# Substitutions in a minibinder against a PrcB C-terminal domain-containing protein

The target is a PrcB C-terminal domain-containing protein from Bacteroidales.

Target sequence: MCACDSESEDFIYKEYELPAKAGALELDIETDKAVLINDEAEFQRVFSNFPNAKAVDFKNYTLLLVKGVSTSGIRSIEKTILKTDNKYMFTIQVNKNIAAVMEPWCLAYIIPKTSEENIILSVTYELL

Starting binder: MDPDEREAERLAEESPELKEAYERFKNKLRELEESGKIKEGERVSFAHRLIGPGLLKWAETEEEKQKVARLMQLVRRMFKKFLRRVRRQ

Backbone model:
């Protein structure tokens, strides 16, 4: 994994490989919000149905999750991630099509150890 | 007027920092259109890279962060519309 669109040269983020596709990924977390997992106990609770979920070094890193459900089919998901100092801005645009389905999605990132106050999240749904 | 533009203008009036960022974005779009240097702004991330770092440094309260998040959504959509309008066939 490499950093994309970074204004900083240090480690920015790494995509976390989820243990299942979004449709089969039943995580007990809020939608359209940044959910930060910072310890093993919380990780085990959230991923209790997925014993094969890859481990995260929570001494040095945070697992950031963003989950949502589109009210129609998903054509694409566009993301922009910026880091300045110890703050992050995540902008997610879910481009929908007209298919009449409820389609879940989930994005996951490993980032340097941090807390909620350092994250700005924006999720938008647009019908194309 | 584009609804996104109308909302962005209203939001920009809520603080000097939001207004400065939004005006910088608008000025850059005008420059790209007038100069014909559209390729400099071709990437969808252009708006975030132009004004995002300054806004990210500025916003500290939850209210400020929510306003930044909203402005970035609006300018991203405006930029996509701009690119569609100015591209040649």

Every structure here is a prediction, and every effect on binding is computed from those structures rather than measured.

## K65R and K80N

Q: With the starting binder as the baseline, what do K65R and K80N do?

A: Computed binding goes up, and this variant becomes the baseline. In binder helix 4, R65 keeps lysine's hydrogen bond to the target's E117 backbone and its contact with I120, and now also lies against E117. N80 hydrogen-bonds to target Q93, which lysine only grazed. Either substitution could be responsible.

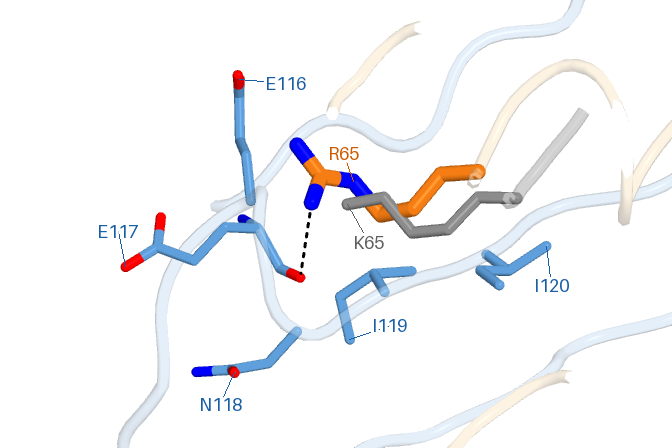
K65R near target E117 and I120, with the old side chain gray, the new one orange and target residues blue. Here and below, any dashes link polar atoms that lie close in one sampled model; a bond that most other predictions lack is treated as absent in the text.

## L56F and A69L

Q: How does the binder fare with L56F and A69L?

A: Computed binding goes down sharply, and no reliable pose emerges. In the baseline, L56 in helix 3 rests against target K87, Y88, M89 and I120, while the A69 backbone hydrogen-bonds to target S122. Either larger side chain might crowd these strands.

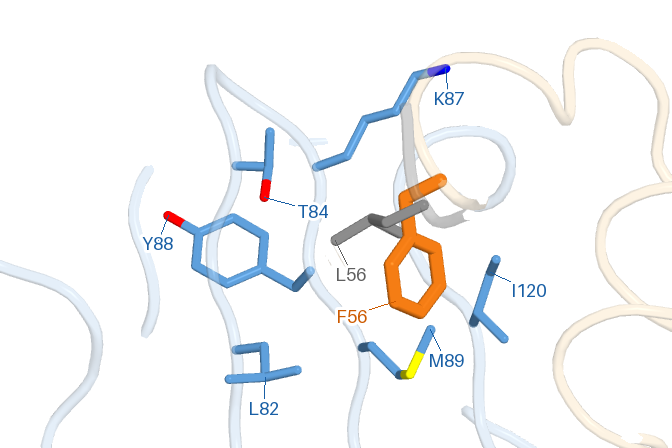
L56F laid onto the earlier pose, near target K87, Y88, M89 and I120.

## R77T

Q: What follows from R77T in helix 4?

A: Computed binding goes up, and T77 joins the baseline. Arginine leaned on target T124, which threonine hardly reaches. The contacts do not explain the gain.

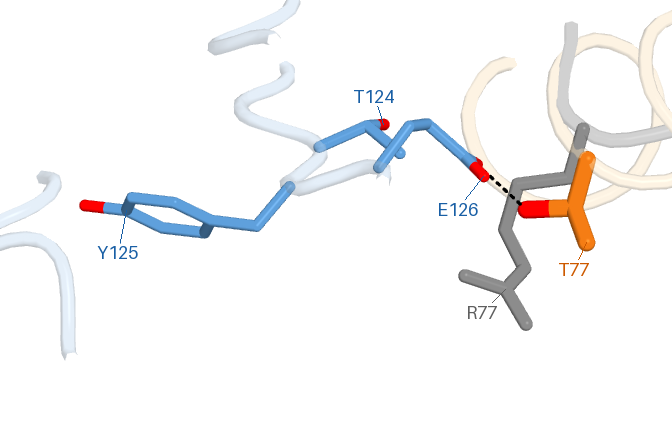
R77T near target T124, Y125 and E126.

## H48D

Q: What does H48D do in helix 3?

A: Computed binding goes down steeply, leaving no dependable pose. Histidine lay against target T80, M89 and T91 and hydrogen-bonded to T91. The shorter, charged aspartate apparently cannot replace it in this baseline.

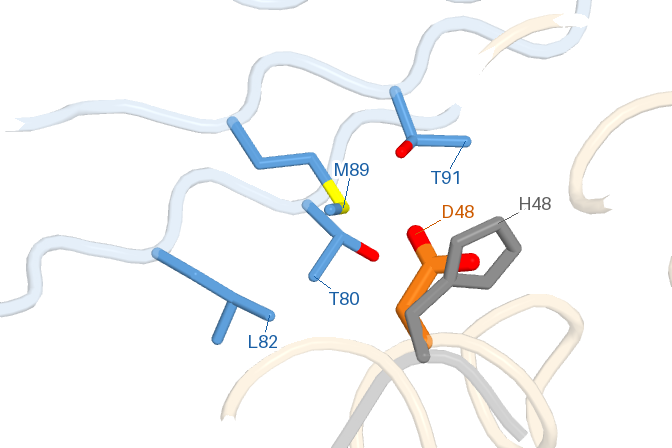
H48D laid onto the earlier pose, near target T80, M89 and T91.

## V44Q and R65A

Q: What happens when V44Q accompanies R65A?

A: Computed binding goes down by a wide margin. Q44 largely gives up valine's contact with target E78. A65 still touches target I120 but loses E117, and the backbone hydrogen bond from binder A69 to target S122 disappears. Both substitutions may contribute.

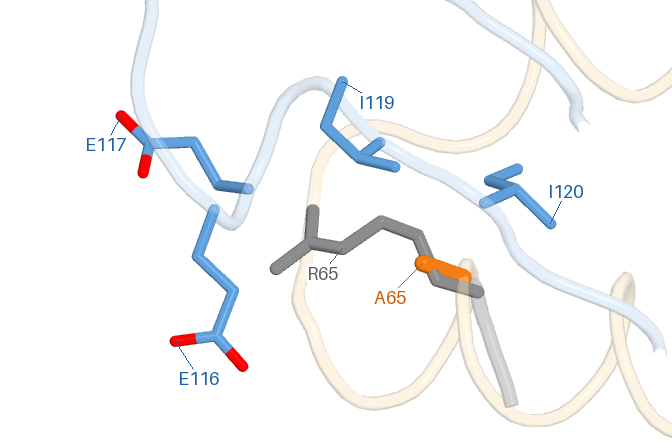
R65A near target E117 and I120.

## H48D and Q73G

Q: And if H48D is combined with Q73G?

A: Computed binding goes up greatly, and both substitutions enter the baseline. D48 gives up target M89 but hydrogen-bonds to T80 and T91, whose hydroxyls suit a carboxylate. Q73 hydrogen-bonded to the target's V123 backbone, whereas G73 uses its own backbone to bond to S122.

Since H48D alone lowered computed binding, glycine makes the difference in this setting, perhaps by letting helix 4 settle closer. Q73G is not tested alone, so aspartate's own contribution is unknown.

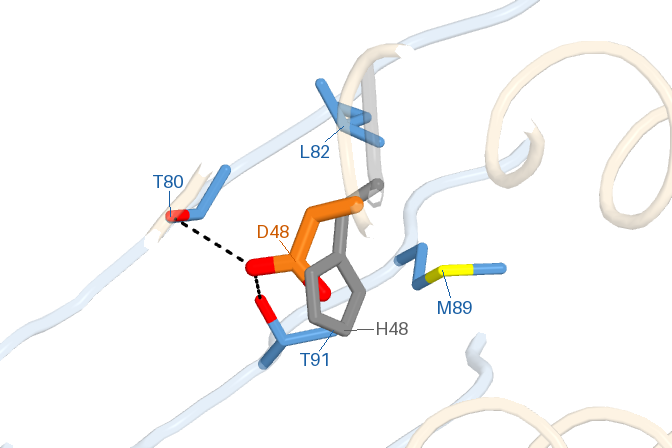
H48D near target T80, M89 and T91.

## R65L and A69S

Q: What is the effect of R65L with A69S?

A: Computed binding goes down heavily. Leucine keeps target I120 but cannot make arginine's side-chain hydrogen bond to E117. S69 bonds to the target's L121 backbone, replacing alanine's contacts with S122. A new salt bridge from binder K57 to target D85 evidently does not compensate.

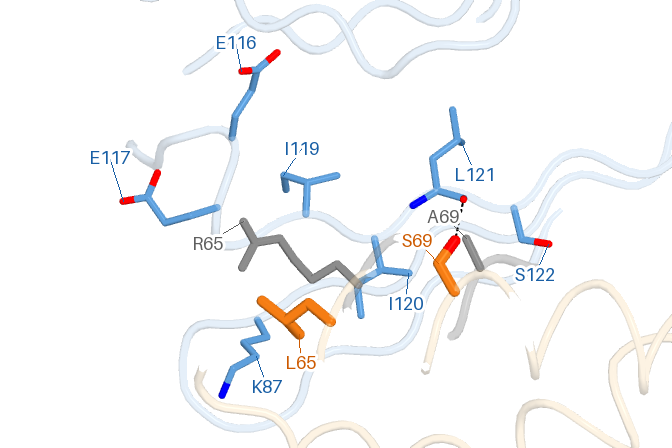
R65L and A69S near target E117, I120, L121 and S122.

## L56F

Q: What does L56F do by itself?

A: Computed binding goes down sharply. The ring reaches target N118 and I119, but leucine's contacts with K83 and T84 vanish, as does the backbone hydrogen bond to K87. Binder D48 also loses target T80, and binder P53 loses L82. The extra bulk probably disturbs the seating of helix 3.

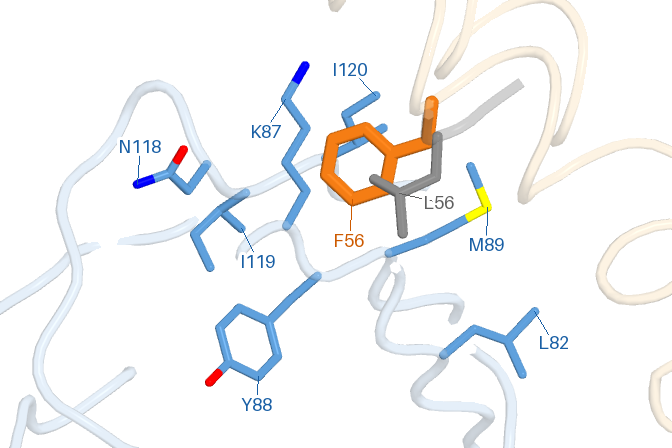
L56F near target K87, Y88, M89, N118, I119 and I120.

## G73R

Q: How does the complex respond to G73R?

A: Computed binding goes down a long way, and the binder adopts a different pose. Glycine's backbone hydrogen bond to target S122 is gone, and arginine lies against target T80 instead. The baseline arrangement may have no room for it.

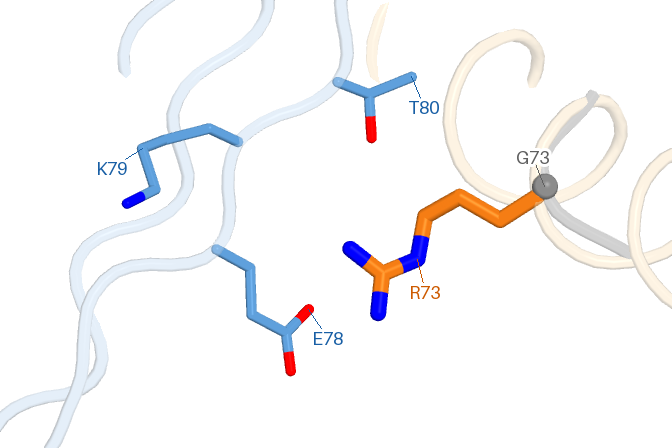
G73R near target E78, K79 and T80, with the old binder laid onto the new pose.

## R65M

Q: What comes of R65M?

A: Computed binding goes down. Methionine still lies along target E117 and I120 but makes no hydrogen bond to the E117 backbone. This suggests that arginine's polar tip matters as well as its length.

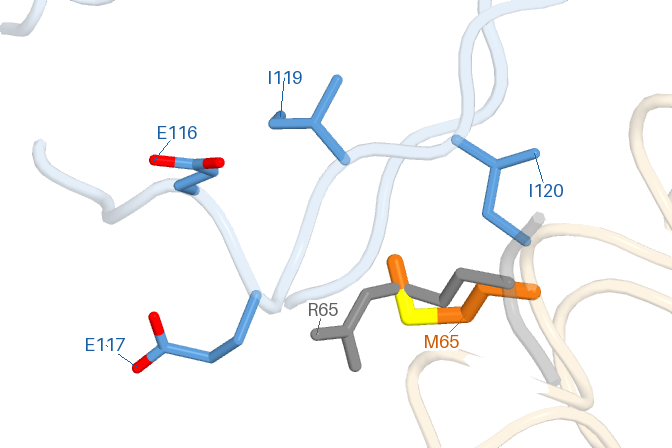
R65M near target E117 and I120.

## G73L and R84K

Q: How do G73L and R84K fare together?

A: Computed binding goes down markedly. L73 only skims target S122, V123 and T124, without glycine's backbone hydrogen bond. K84, also in helix 4, keeps the positive charge but loses arginine's salt bridge to target E126. Either loss could matter.

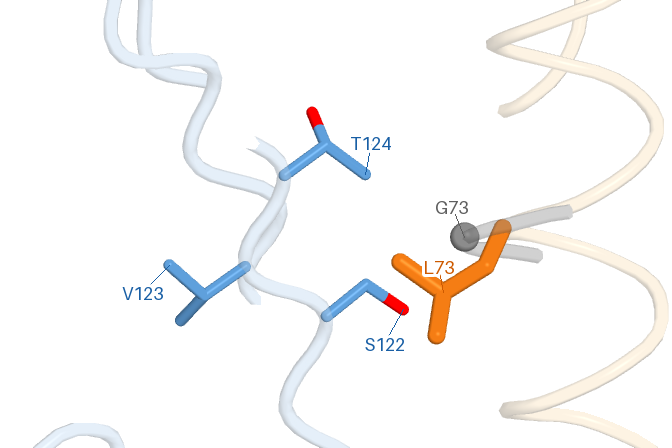
G73L near target S122, V123 and T124.

## V68A

Q: What does V68A change in helix 4?

A: Computed binding stays about level, and the baseline keeps valine. Alanine loses most of the contact with target I120, while binder M72 gains one with target S122. Valine's contact appears dispensable here.

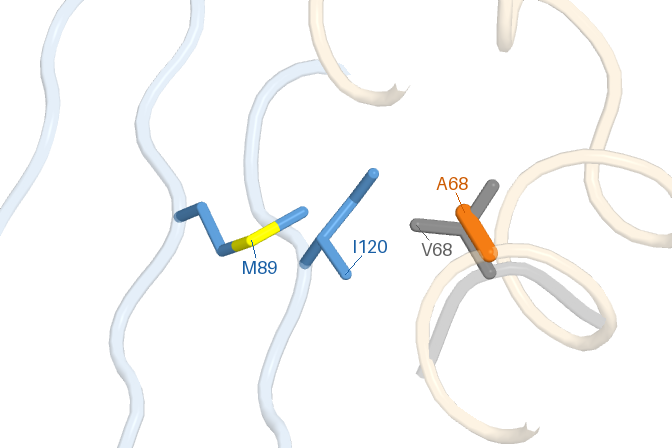
V68A near target M89 and I120.

## A69L and R76F

Q: What results from A69L plus R76F?

A: Computed binding goes down drastically, with no trustworthy pose. In the baseline, A69 sits against target S122, and R76 lies across target T91 and Q93 while hydrogen-bonding to T124. Leucine may be too large, and phenylalanine's ring cannot supply that bond, but their effects are not separated.

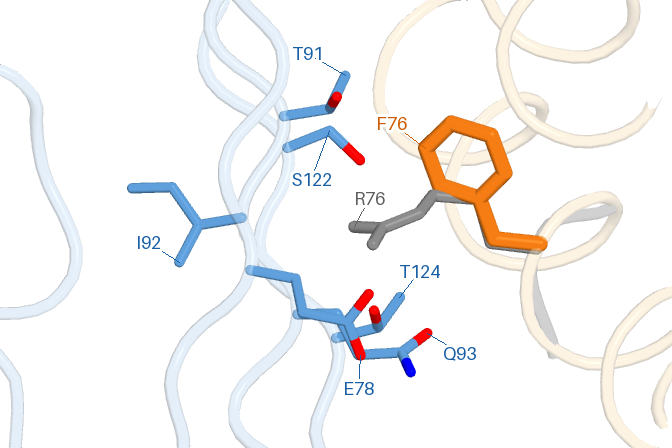
R76F laid onto the earlier pose, near target T91, Q93 and T124.

## D48M and N80E

Q: Where do D48M and N80E take the design?

A: Computed binding goes down steeply. M48 touches target T80 and T91 without aspartate's hydrogen bonds. E80 loses asparagine's bond to target Q93 and brings a negative charge near target E78, which probably repels it. Binder R76 trades its bond to target T124 for E78 and T80.

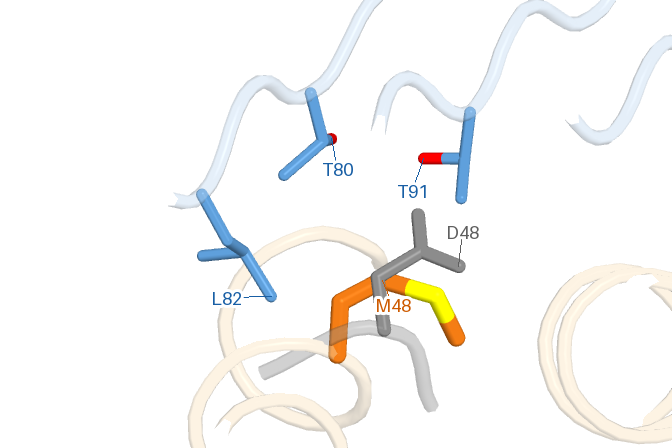
D48M near target T80, L82 and T91.

## D48M and T77R

Q: What if D48M comes with T77R?

A: Computed binding goes down. Methionine again covers the target's T80 and T91 without hydrogen-bonding to them. R77 reaches target E126, unlike threonine, but binder N80 loses that contact and binder R76 loses its bond to target T124. The cost cannot be assigned to one substitution.

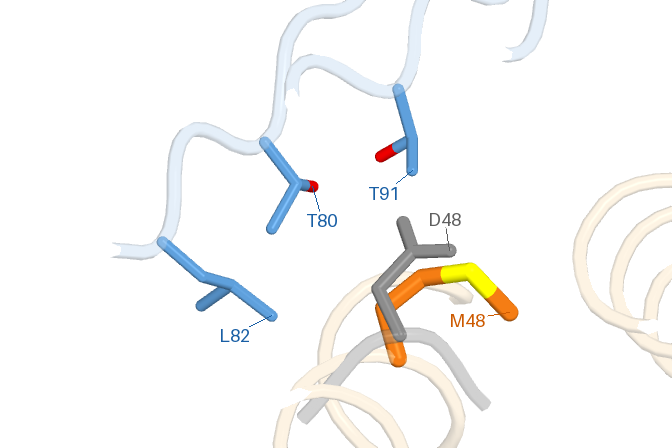
D48M near target T80, L82 and T91.

## M72I and R84G

Q: What do M72I and R84G do in helix 4?

A: Computed binding goes down. Isoleucine preserves methionine's contact with target M89, while glycine loses the salt bridge to target E126. Binder R76 also loses its bond to target T124. The missing bridge is a plausible cause, though neither substitution is tested alone.

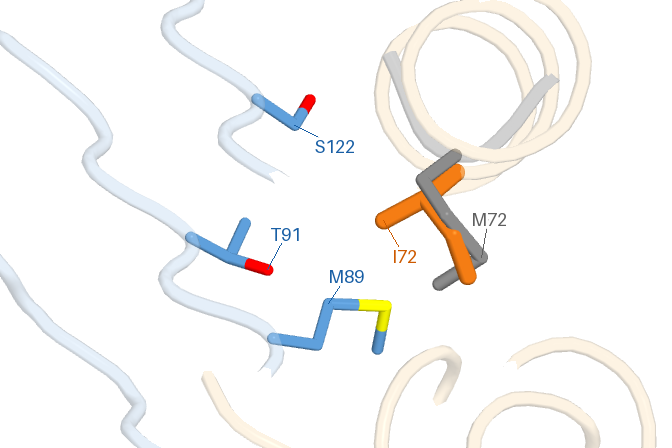
M72I near target M89, T91 and S122.

## G52N and A69S

Q: How does G52N work out alongside A69S?

A: Computed binding goes down substantially, and the pose shifts. G52 in helix 3 lay just within reach of target L82 and M89, while asparagine finds no lasting partner. S69 keeps the backbone bond to target S122 and adds one to L121, but helix 3 loses contacts with target L82, T84 and K87. An added hydrogen bond need not make up for a displaced helix.

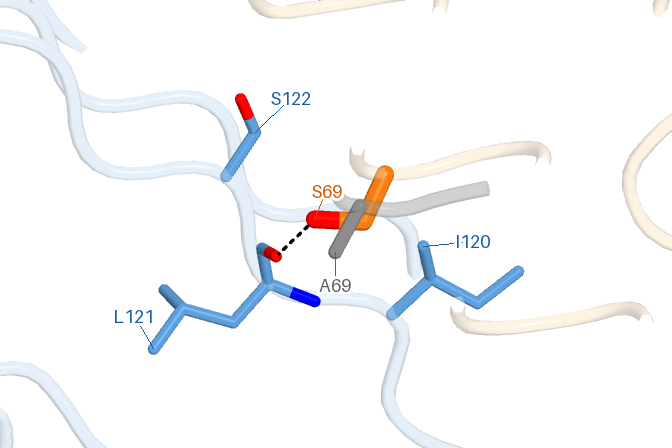
A69S near target I120, L121 and S122.

## R65Y and R76F

Q: What is the outcome of R65Y with R76F?

A: Computed binding goes down severely, and the prediction settles on no credible pose. The baseline arginines hydrogen-bond to target E117 and T124, respectively. Rigid rings may fit poorly where these flexible side chains lay, although either substitution could account for the result.

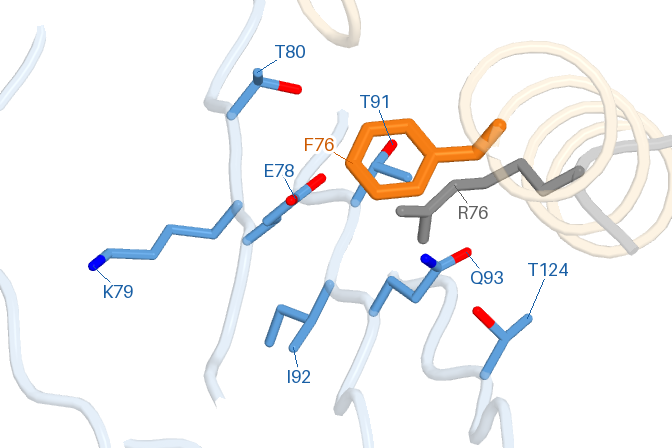
R76F laid onto the earlier pose, near target T91, Q93 and T124.

## What this target wants

The best design carries H48D, K65R, Q73G, R77T and K80N. Its computed binding is far above that of the start, and its interface is predicted with confidence.

Final binder: MDPDEREAERLAEESPELKEAYERFKNKLRELEESGKIKEGERVSFADRLIGPGLLKWAETEEERQKVARLMGLVRTMFNKFLRRVRRQ

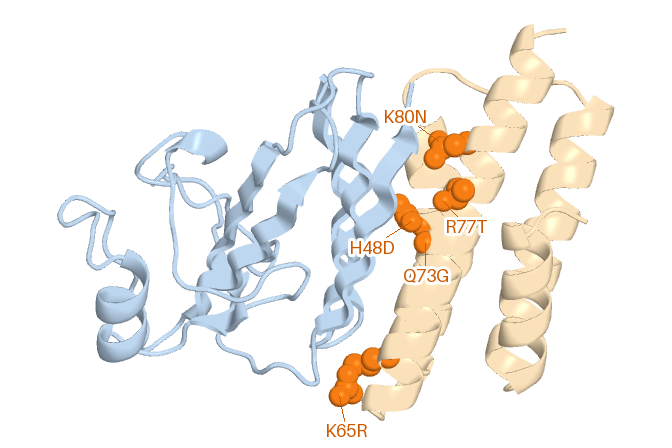
The whole final complex, with the target pale blue, the binder pale orange and side chains that differ from the start as orange spheres.

The predictions favor binder helices 3 and 4 lying close against the target's strands. On helix 3, they favor leucine at 56, against target K87, Y88, M89 and I120. Aspartate at 48 hydrogen-bonds to target T80 and T91, but is favored only in company with G73.

On helix 4, they favor arginine at 65 for the target's E117 backbone, glycine at 73 beside target S122, and threonine over arginine at 77. Less certain, because they were changed only in pairs, are small A69 against target S122 and the polar set of R76, N80 and R84, which meet target T124, Q93 and E126, respectively. Position 68 tolerates alanine.

The predictions argue against extra bulk at 56 or 73 and against losing the hydrogen bond at 65. More tentatively, they disfavor larger residues at 52 and 69, methionine at 48, an aromatic ring at 76, and a negative charge at 80 near target E78.